# Changes to a minibinder against an Azospirillum ASCH domain-containing protein

Target sequence: MLDRKPLFVPLATSPYRWFESGTKTWELRRVGGQFQPKHLPAGRAATLSRGYSTPDRMRATVGRHVVGDHILDVLQAAGWKSVIPNATGPEEAIHLARQILGDKPGPFIGIEFKVSTCRGSADDLSA

Starting binder, 63 residues: NFDINLSEEEIRIMIKFLKSLYSELEEILERASKAGDKEGASKVASLLYDVMSQVSYYEGELD

The two are predicted to dock like this:
């Protein structure tokens, strides 16, 4: 039961808002720590959090995940727009992801998060 | 990532520091974005991801 705690997913403000609006459904990270396949069974509860210290949280469930040696492999499998919806195309999405994650080799992981049915749910998390 | 064997208390202090650093970096990111400084915003975003990775690493050391 304790190993069933929700996965805690800290997000910068813009990615958090993109998940909140539904335009982002996948997160891209380097494989490691909490973001390893063994921690990501489909259906696991997740808490998407705006940073560590803010009260802004959303309930979600883990969907699919994809591991790749290169950022392109993961963006292609997840769909670049589902990861970086403000990019104007796949080339810009790859460029932005490389700027953020750096040039060192992978592996990289894409993780689908299915944000819970949104209307009325914020009060339930606060109860 | 240290050769030094940190105590559990020292790891908890490090995690607290990293989370505080994250908050400050996000304020800097917001200012850079509002100023239209795309290069600076990109560099700070990269630091945010590094900090998140370090928090995750140290939290794993406590498990």
């Amino acid at each position: 039961m304790l190993d069933r705690k929700p996965l805690f997913v800290p997000l910068a403000t813009s990615p958090y808002r993109w998940f909140e609006s539904g335009t982002k459904t996948w997160e891209l990270r380097r494989v490691g720590g909490q973001f390893q396949p063994k921690h990501l069974p489909a259906g696991r509860a997740a808490t998407l959090s705006r940073g560590y210290s803010t009260p802004d949280r959303m309930r979600a469930t883990v969907g699919r995940h994809v591991v790749g040696d290169h950022i392109l492999d993961v963006l292609q499998a997840a769909g670049w727009k589902s990861v970086i919806p403000n990019a104007t195309g796949p080339e810009e999405a790859i460029h932005l992801a490389r700027q953020i994650l750096g040039d060192k080799p992978g592996p990289f992981i894409g993780i689908e998060f299915k944000v819970s049915t949104c209307r009325g749910s914020a009060d339930d998390l606060s109860a | 990532n240290f050769d030094i064997n940190l105590s559990e208390e020292e790891i908890r202090i490090m995690i607290k520091f990293l989370k505080s650093l994250y908050s400050e970096l996000e304020e800097i990111l917001e200012r850079a974005s509002k100023a239209g400084d795309k290069e600076g915003a990109s560099k700070v975003a990269s630091l945010l991801y590094d900090v998140m990775s370090q928090v995750s690493y140290y939290e794993g050391e406590l498990d």

The binder meets this ASCH domain-containing protein with two helices. Helix 1 lies against target residues Leu11 to Thr13 and the Gly51–Tyr52 loop. Helix 2 runs from the target's helical Gln99 to Leu101, past Arg29 and Pro10 on its strands, to the loop around Gln34.

All structures and binding effects here are model predictions, and experiments might show otherwise. Each mutant is compared with its parent, the best design so far. Changed residues always belong to the binder.

## Tyr49Glu, Val55Pro, Ser56Tyr and Asp63Ala

Predicted association is strongly disfavored relative to the parent. The mutant has no reliable pose, but Glu49 removes a ring that rests on target Arg29, Ile100 and Leu101, and Pro55 may distort helix 2 beside target Tyr52.

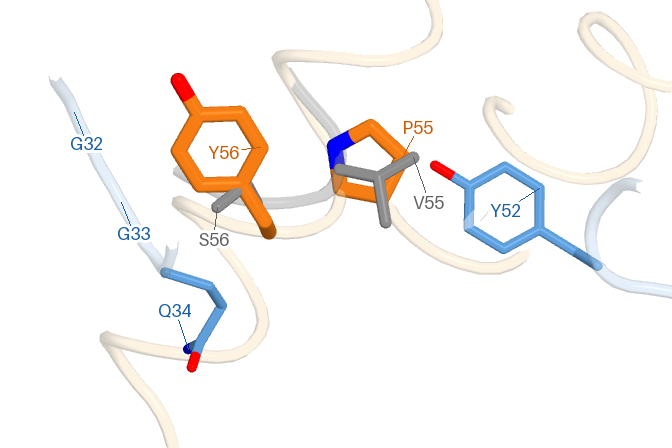
Ser56Tyr and Val55Pro overlaid on the parent's pose near target Gln34 and Tyr52, with old side chains gray, new ones orange and target residues blue. Each close-up shows one of several predicted models, with close polar atoms joined by dashes; the discussion ignores those that don't recur across predictions.

## Tyr22Met

Tyr22Met is predicted to make a much poorer binder, with no dependable placement. In helix 1, Tyr22 packs against target Gly51 and Tyr52 and hydrogen-bonds to the backbone of Leu11 and Ala12. A flexible methionine probably cannot replace the flat ring.

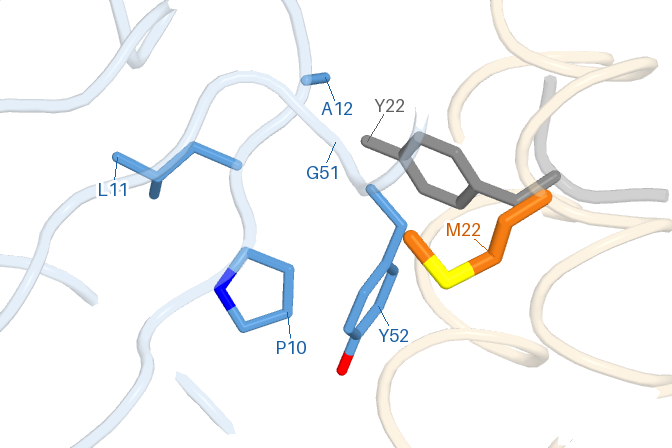
Tyr22Met near target Leu11, Ala12, Gly51 and Tyr52.

## Lys19Met, Glu26Asp, Ser42Asp and Ala45Gly

The computed effect on binding is highly detrimental. Met19 keeps its contact with target Tyr52, and Asp26 still hydrogen-bonds to Thr13. The losses fall on helix 2: Asp42 only packs against target Gln99 where serine hydrogen-bonded, binder Ser46 loses target Ile100, and binder Met52 loses target Tyr52. Glycine may loosen this helix.

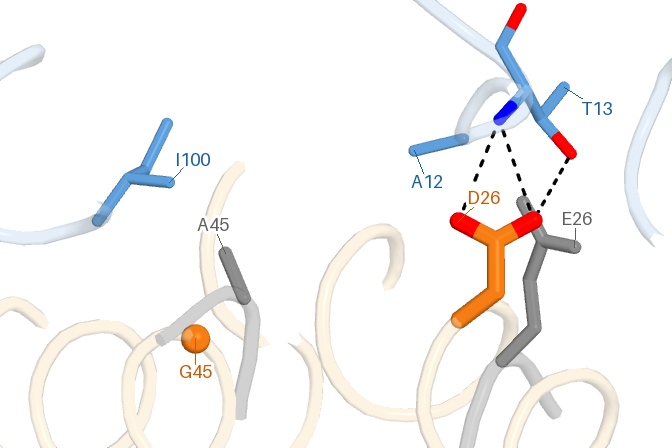
Glu26Asp and Ala45Gly with target Ala12, Thr13 and Ile100.

## Tyr22Phe, Ser23Ala, Lys38Thr and Met52Glu

This mutant is expected to bind far worse than the parent. Phe22 keeps the ring packing but drops the hydrogen bonds, while Ala23 and Thr38 make no lasting contact. Glu52 forms a salt bridge with target Arg29 but loses Tyr52. Charge may be costly in this partly nonpolar spot, though the change is not tested alone.

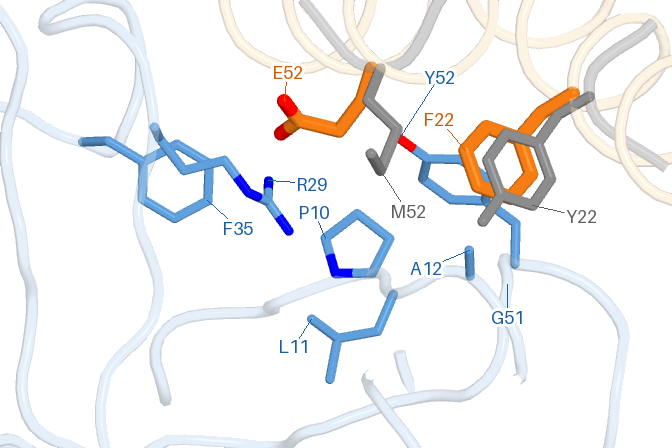
Met52Glu and Tyr22Phe with target Pro10, Arg29, Gly51 and Tyr52.

## Ser23Tyr, Glu26Gln, Leu48Phe and Tyr49Arg

Per the model, these changes probably lower affinity sharply, and the pose becomes uncertain. Arg49 could repel target Arg29, Gln26 removes the charge facing Thr13, and rings at 23 and 48 may crowd the edge of the interface.

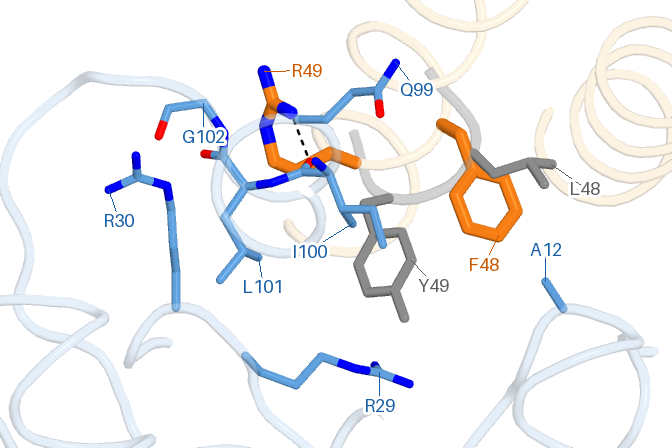
Tyr49Arg and Leu48Phe near target Ala12, Arg29, Ile100 and Leu101.

## Tyr22Arg

With Tyr22Arg, modelled association is heavily disfavored, and no clear binding mode emerges. Like methionine, arginine lacks a ring to lay against target Gly51 and Tyr52, which suggests that shape matters here.

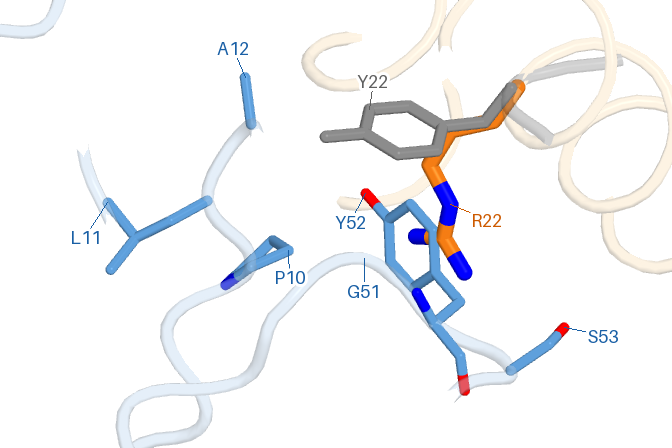
Tyr22Arg overlaid on the parent's pose near target Gly51 and Tyr52.

## Lys19Ser, Tyr22Phe, Glu26Lys and Leu48Tyr

These changes are predicted to leave a much weaker binder, whose position is unresolved. Lys26 cannot accept hydrogen bonds from target Thr13 as glutamate can, and Ser19 may be too short to reach Tyr52.

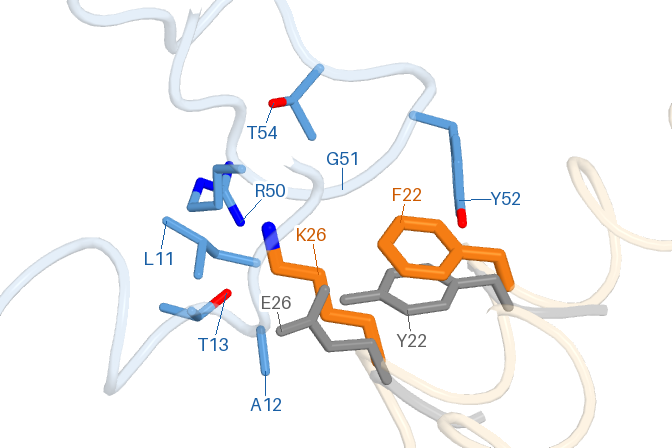
Tyr22Phe and Glu26Lys overlaid on the parent's pose near target Thr13 and Tyr52.

## Lys19Val, Ser42Asn, Met52Lys and Ser56Asn

The predicted effect on binding is very unfavorable, despite added contacts. Val19 and Asn42 keep their partners, and Asn56 extends to target Gly32, Gly33 and Phe35. Lys52 hydrogen-bonds to the backbone of target Pro10 but sits close to positively charged Arg29, and that repulsion may outweigh the gains.

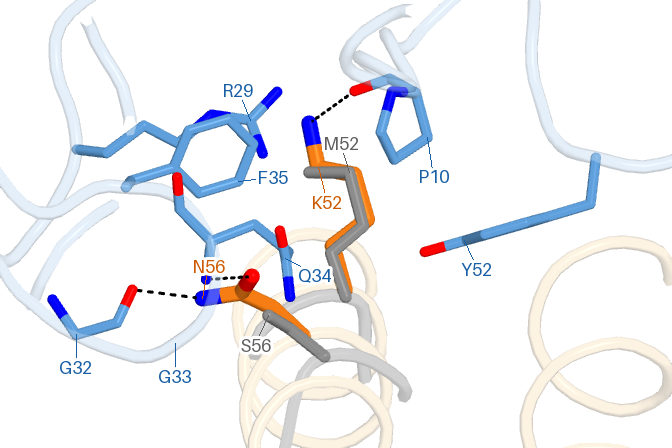
Met52Lys and Ser56Asn with target Pro10, Arg29 and Gly32 to Phe35.

## Ala45Val

Ala45Val is expected to bind about as well as the parent. Valine on helix 2 packs against target Ile100, which alanine only grazes, but the extra contact brings no evident benefit. The starting design remains the parent.

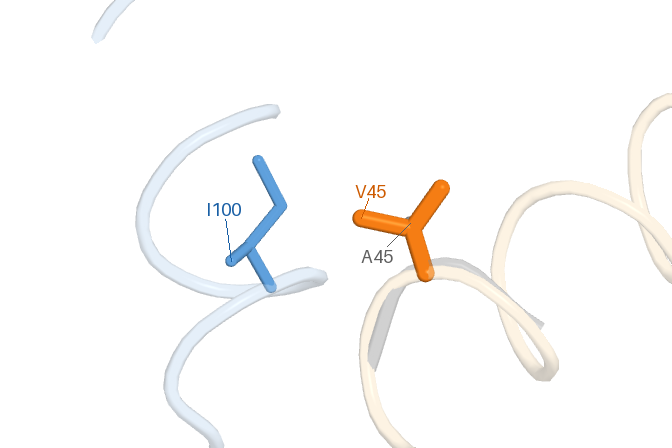
Ala45Val beside target Ile100.

## Gly60Tyr

In the model, Gly60Tyr probably boosts affinity. Glycine, late in helix 2, makes no lasting contact, whereas tyrosine lies against target Gly33 and Gln34, plausibly extending the interface. Binder Glu61 also reaches Gly33, Ser56 shifts its hydrogen bond off the Gln34 backbone to the side chain, and Tyr49 loses target Leu101. This mutant becomes the parent.

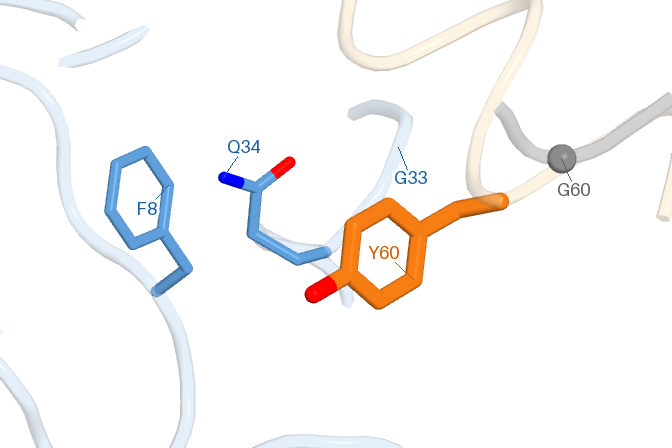
Gly60Tyr with target Phe8, Gly33 and Gln34.

## Tyr22Phe, Ser42Ile, Ala45Leu and Ser56Asp

Predicted association is favored over the parent. Ile42 packs against target Leu96 and Gln99, where serine now hardly touches, and Leu45 settles on Ile100, apparently covering a nonpolar patch. Asp56 contacts target Gly33 and Phe35 and bonds to the Gln34 backbone. Phe22 keeps the ring packing, so the hydroxyl seems dispensable here.

Binder Tyr49 gains target Glu27 and Leu101, and Tyr60 bonds to Gln36, while Glu61 loses Gly33. No single change can take the credit, and all four carry forward in the new parent.

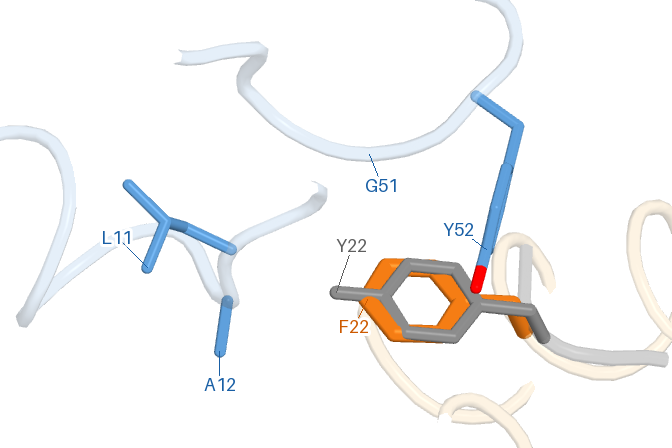
Tyr22Phe with target Leu11, Ala12, Gly51 and Tyr52.

## Ser23Ala

Ser23Ala is predicted to leave binding essentially unchanged. Serine on helix 1 only brushes target Ser53, so alanine has little to lose. The parent keeps Ser23.

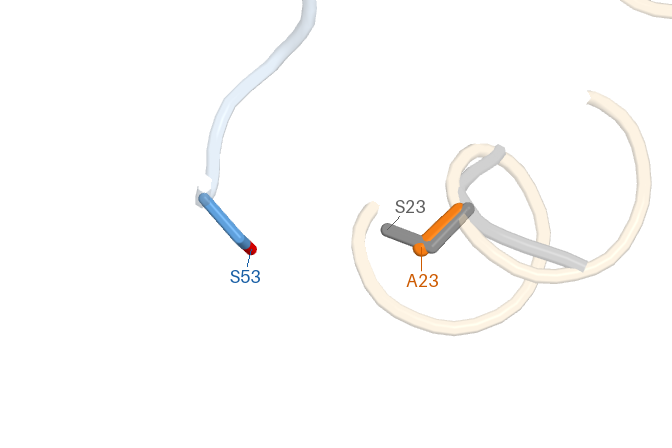
Ser23Ala beside target Ser53.

## Phe22Trp, Ser46His, Tyr49Val and Met52Trp

The modelled effect on binding is severely detrimental. Trp22 adds packing against target Leu11 and Ala12, and His46 retains Ile100. However, Val49 gives up target Glu27 and Arg29 and scarcely reaches Ile100 and Leu101, while Trp52 loses Leu11 and Tyr52. These central losses are the likeliest cause.

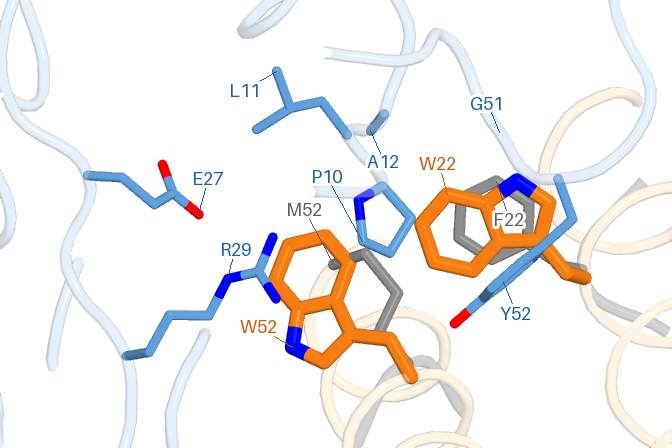
Met52Trp and Phe22Trp among target Pro10, Leu11, Arg29 and Tyr52.

## Asn1Glu, Glu26Leu, Tyr49Trp and Asp56Tyr

Versus the parent, this mutant is computed to bind far worse, with no trustworthy pose. Leu26 cannot hydrogen-bond to target Thr13, Trp49 lacks the hydroxyl that meets Glu27, and Tyr56 may crowd the Gly33 loop. Asn1 has no lasting contact to lose.

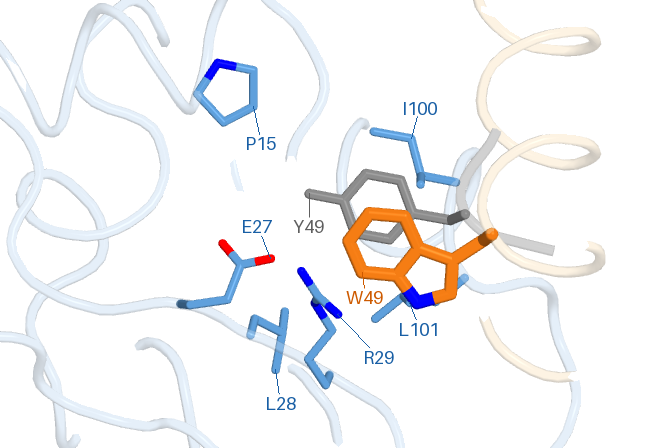
Tyr49Trp near target Glu27, Arg29, Ile100 and Leu101.

## Glu26Ser, Tyr49Met, Val55Lys and Tyr60Ile

The model suggests that affinity falls steeply, and it cannot place the mutant firmly. Ser26 may fall short of target Thr13, and Lys55 brings charge next to Tyr52. Met49 and Ile60 each remove a tyrosine that both packs and hydrogen-bonds, the latter to target Gln36 and His39.

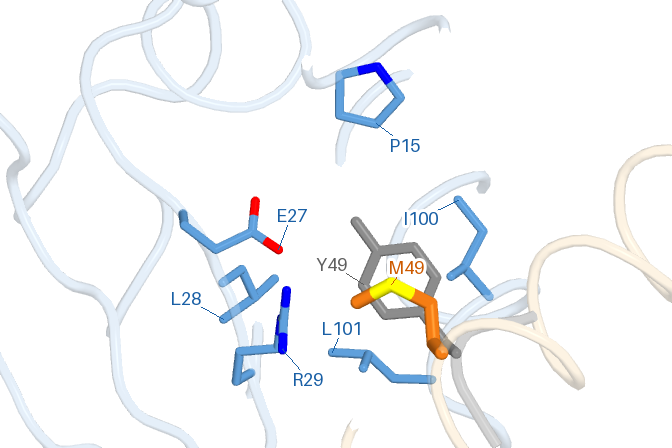
Tyr49Met near target Glu27, Arg29, Ile100 and Leu101.

## Glu26Lys, Ile42His, Val55Leu and Tyr60Glu

Predicted association is far weaker than the parent's, and the pose is ill-defined. Lys26 reverses the charge facing target Thr13, His42 puts a polar ring by Leu96, and Glu60 removes the ring covering Gly33 and Gln34. Their effects cannot be separated from that of Leu55.

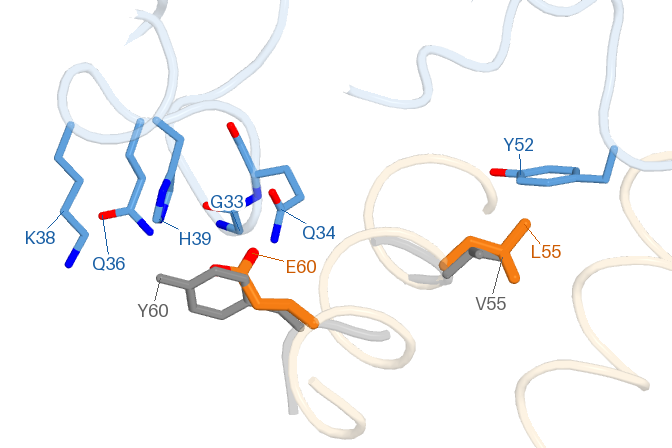
Tyr60Glu and Val55Leu overlaid on the parent's pose near target Gln34, His39 and Tyr52.

## The final design

The best design carries Tyr22Phe, Ser42Ile, Ala45Leu, Ser56Asp and Gly60Tyr. It is predicted to bind far better than the start, with a confidently modelled interface.

Final sequence: NFDINLSEEEIRIMIKFLKSLFSELEEILERASKAGDKEGAIKVLSLLYDVMSQVDYYEYELD

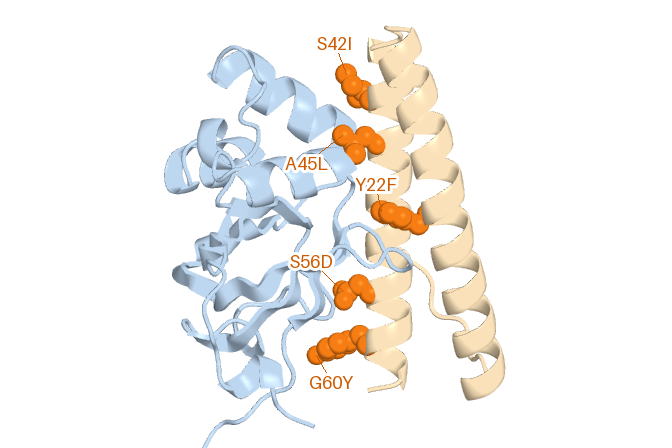
The final complex, target pale blue and binder pale orange, with side chains that differ from the start as orange spheres.

## What the target wants

On helix 1, the predictions favor phenylalanine or tyrosine at 22 against target Gly51 and Tyr52, and Glu26 accepting hydrogen bonds from Thr13. Binder Lys19 and Val55 also pack on target Tyr52, while position 23 takes serine or alanine.

On helix 2, they favor Tyr49 across target Glu27, Arg29, Ile100 and Leu101, and uncharged Met52 between Pro10 and Tyr52. Nonpolar Ile42 and Leu45, alongside small Ser46, suit the target's Leu96 to Ile100 patch. Asp56 and Tyr60 engage the Gly33 to Gln36 loop, with Tyr60 the only gain shown in isolation.

The clearest thing to avoid is a flexible, nonaromatic side chain at 22. Replacing Glu26 or Tyr49, putting charge or bulk at 52, and placing proline within helix 2 also look unfavorable, though that evidence comes only from combined changes.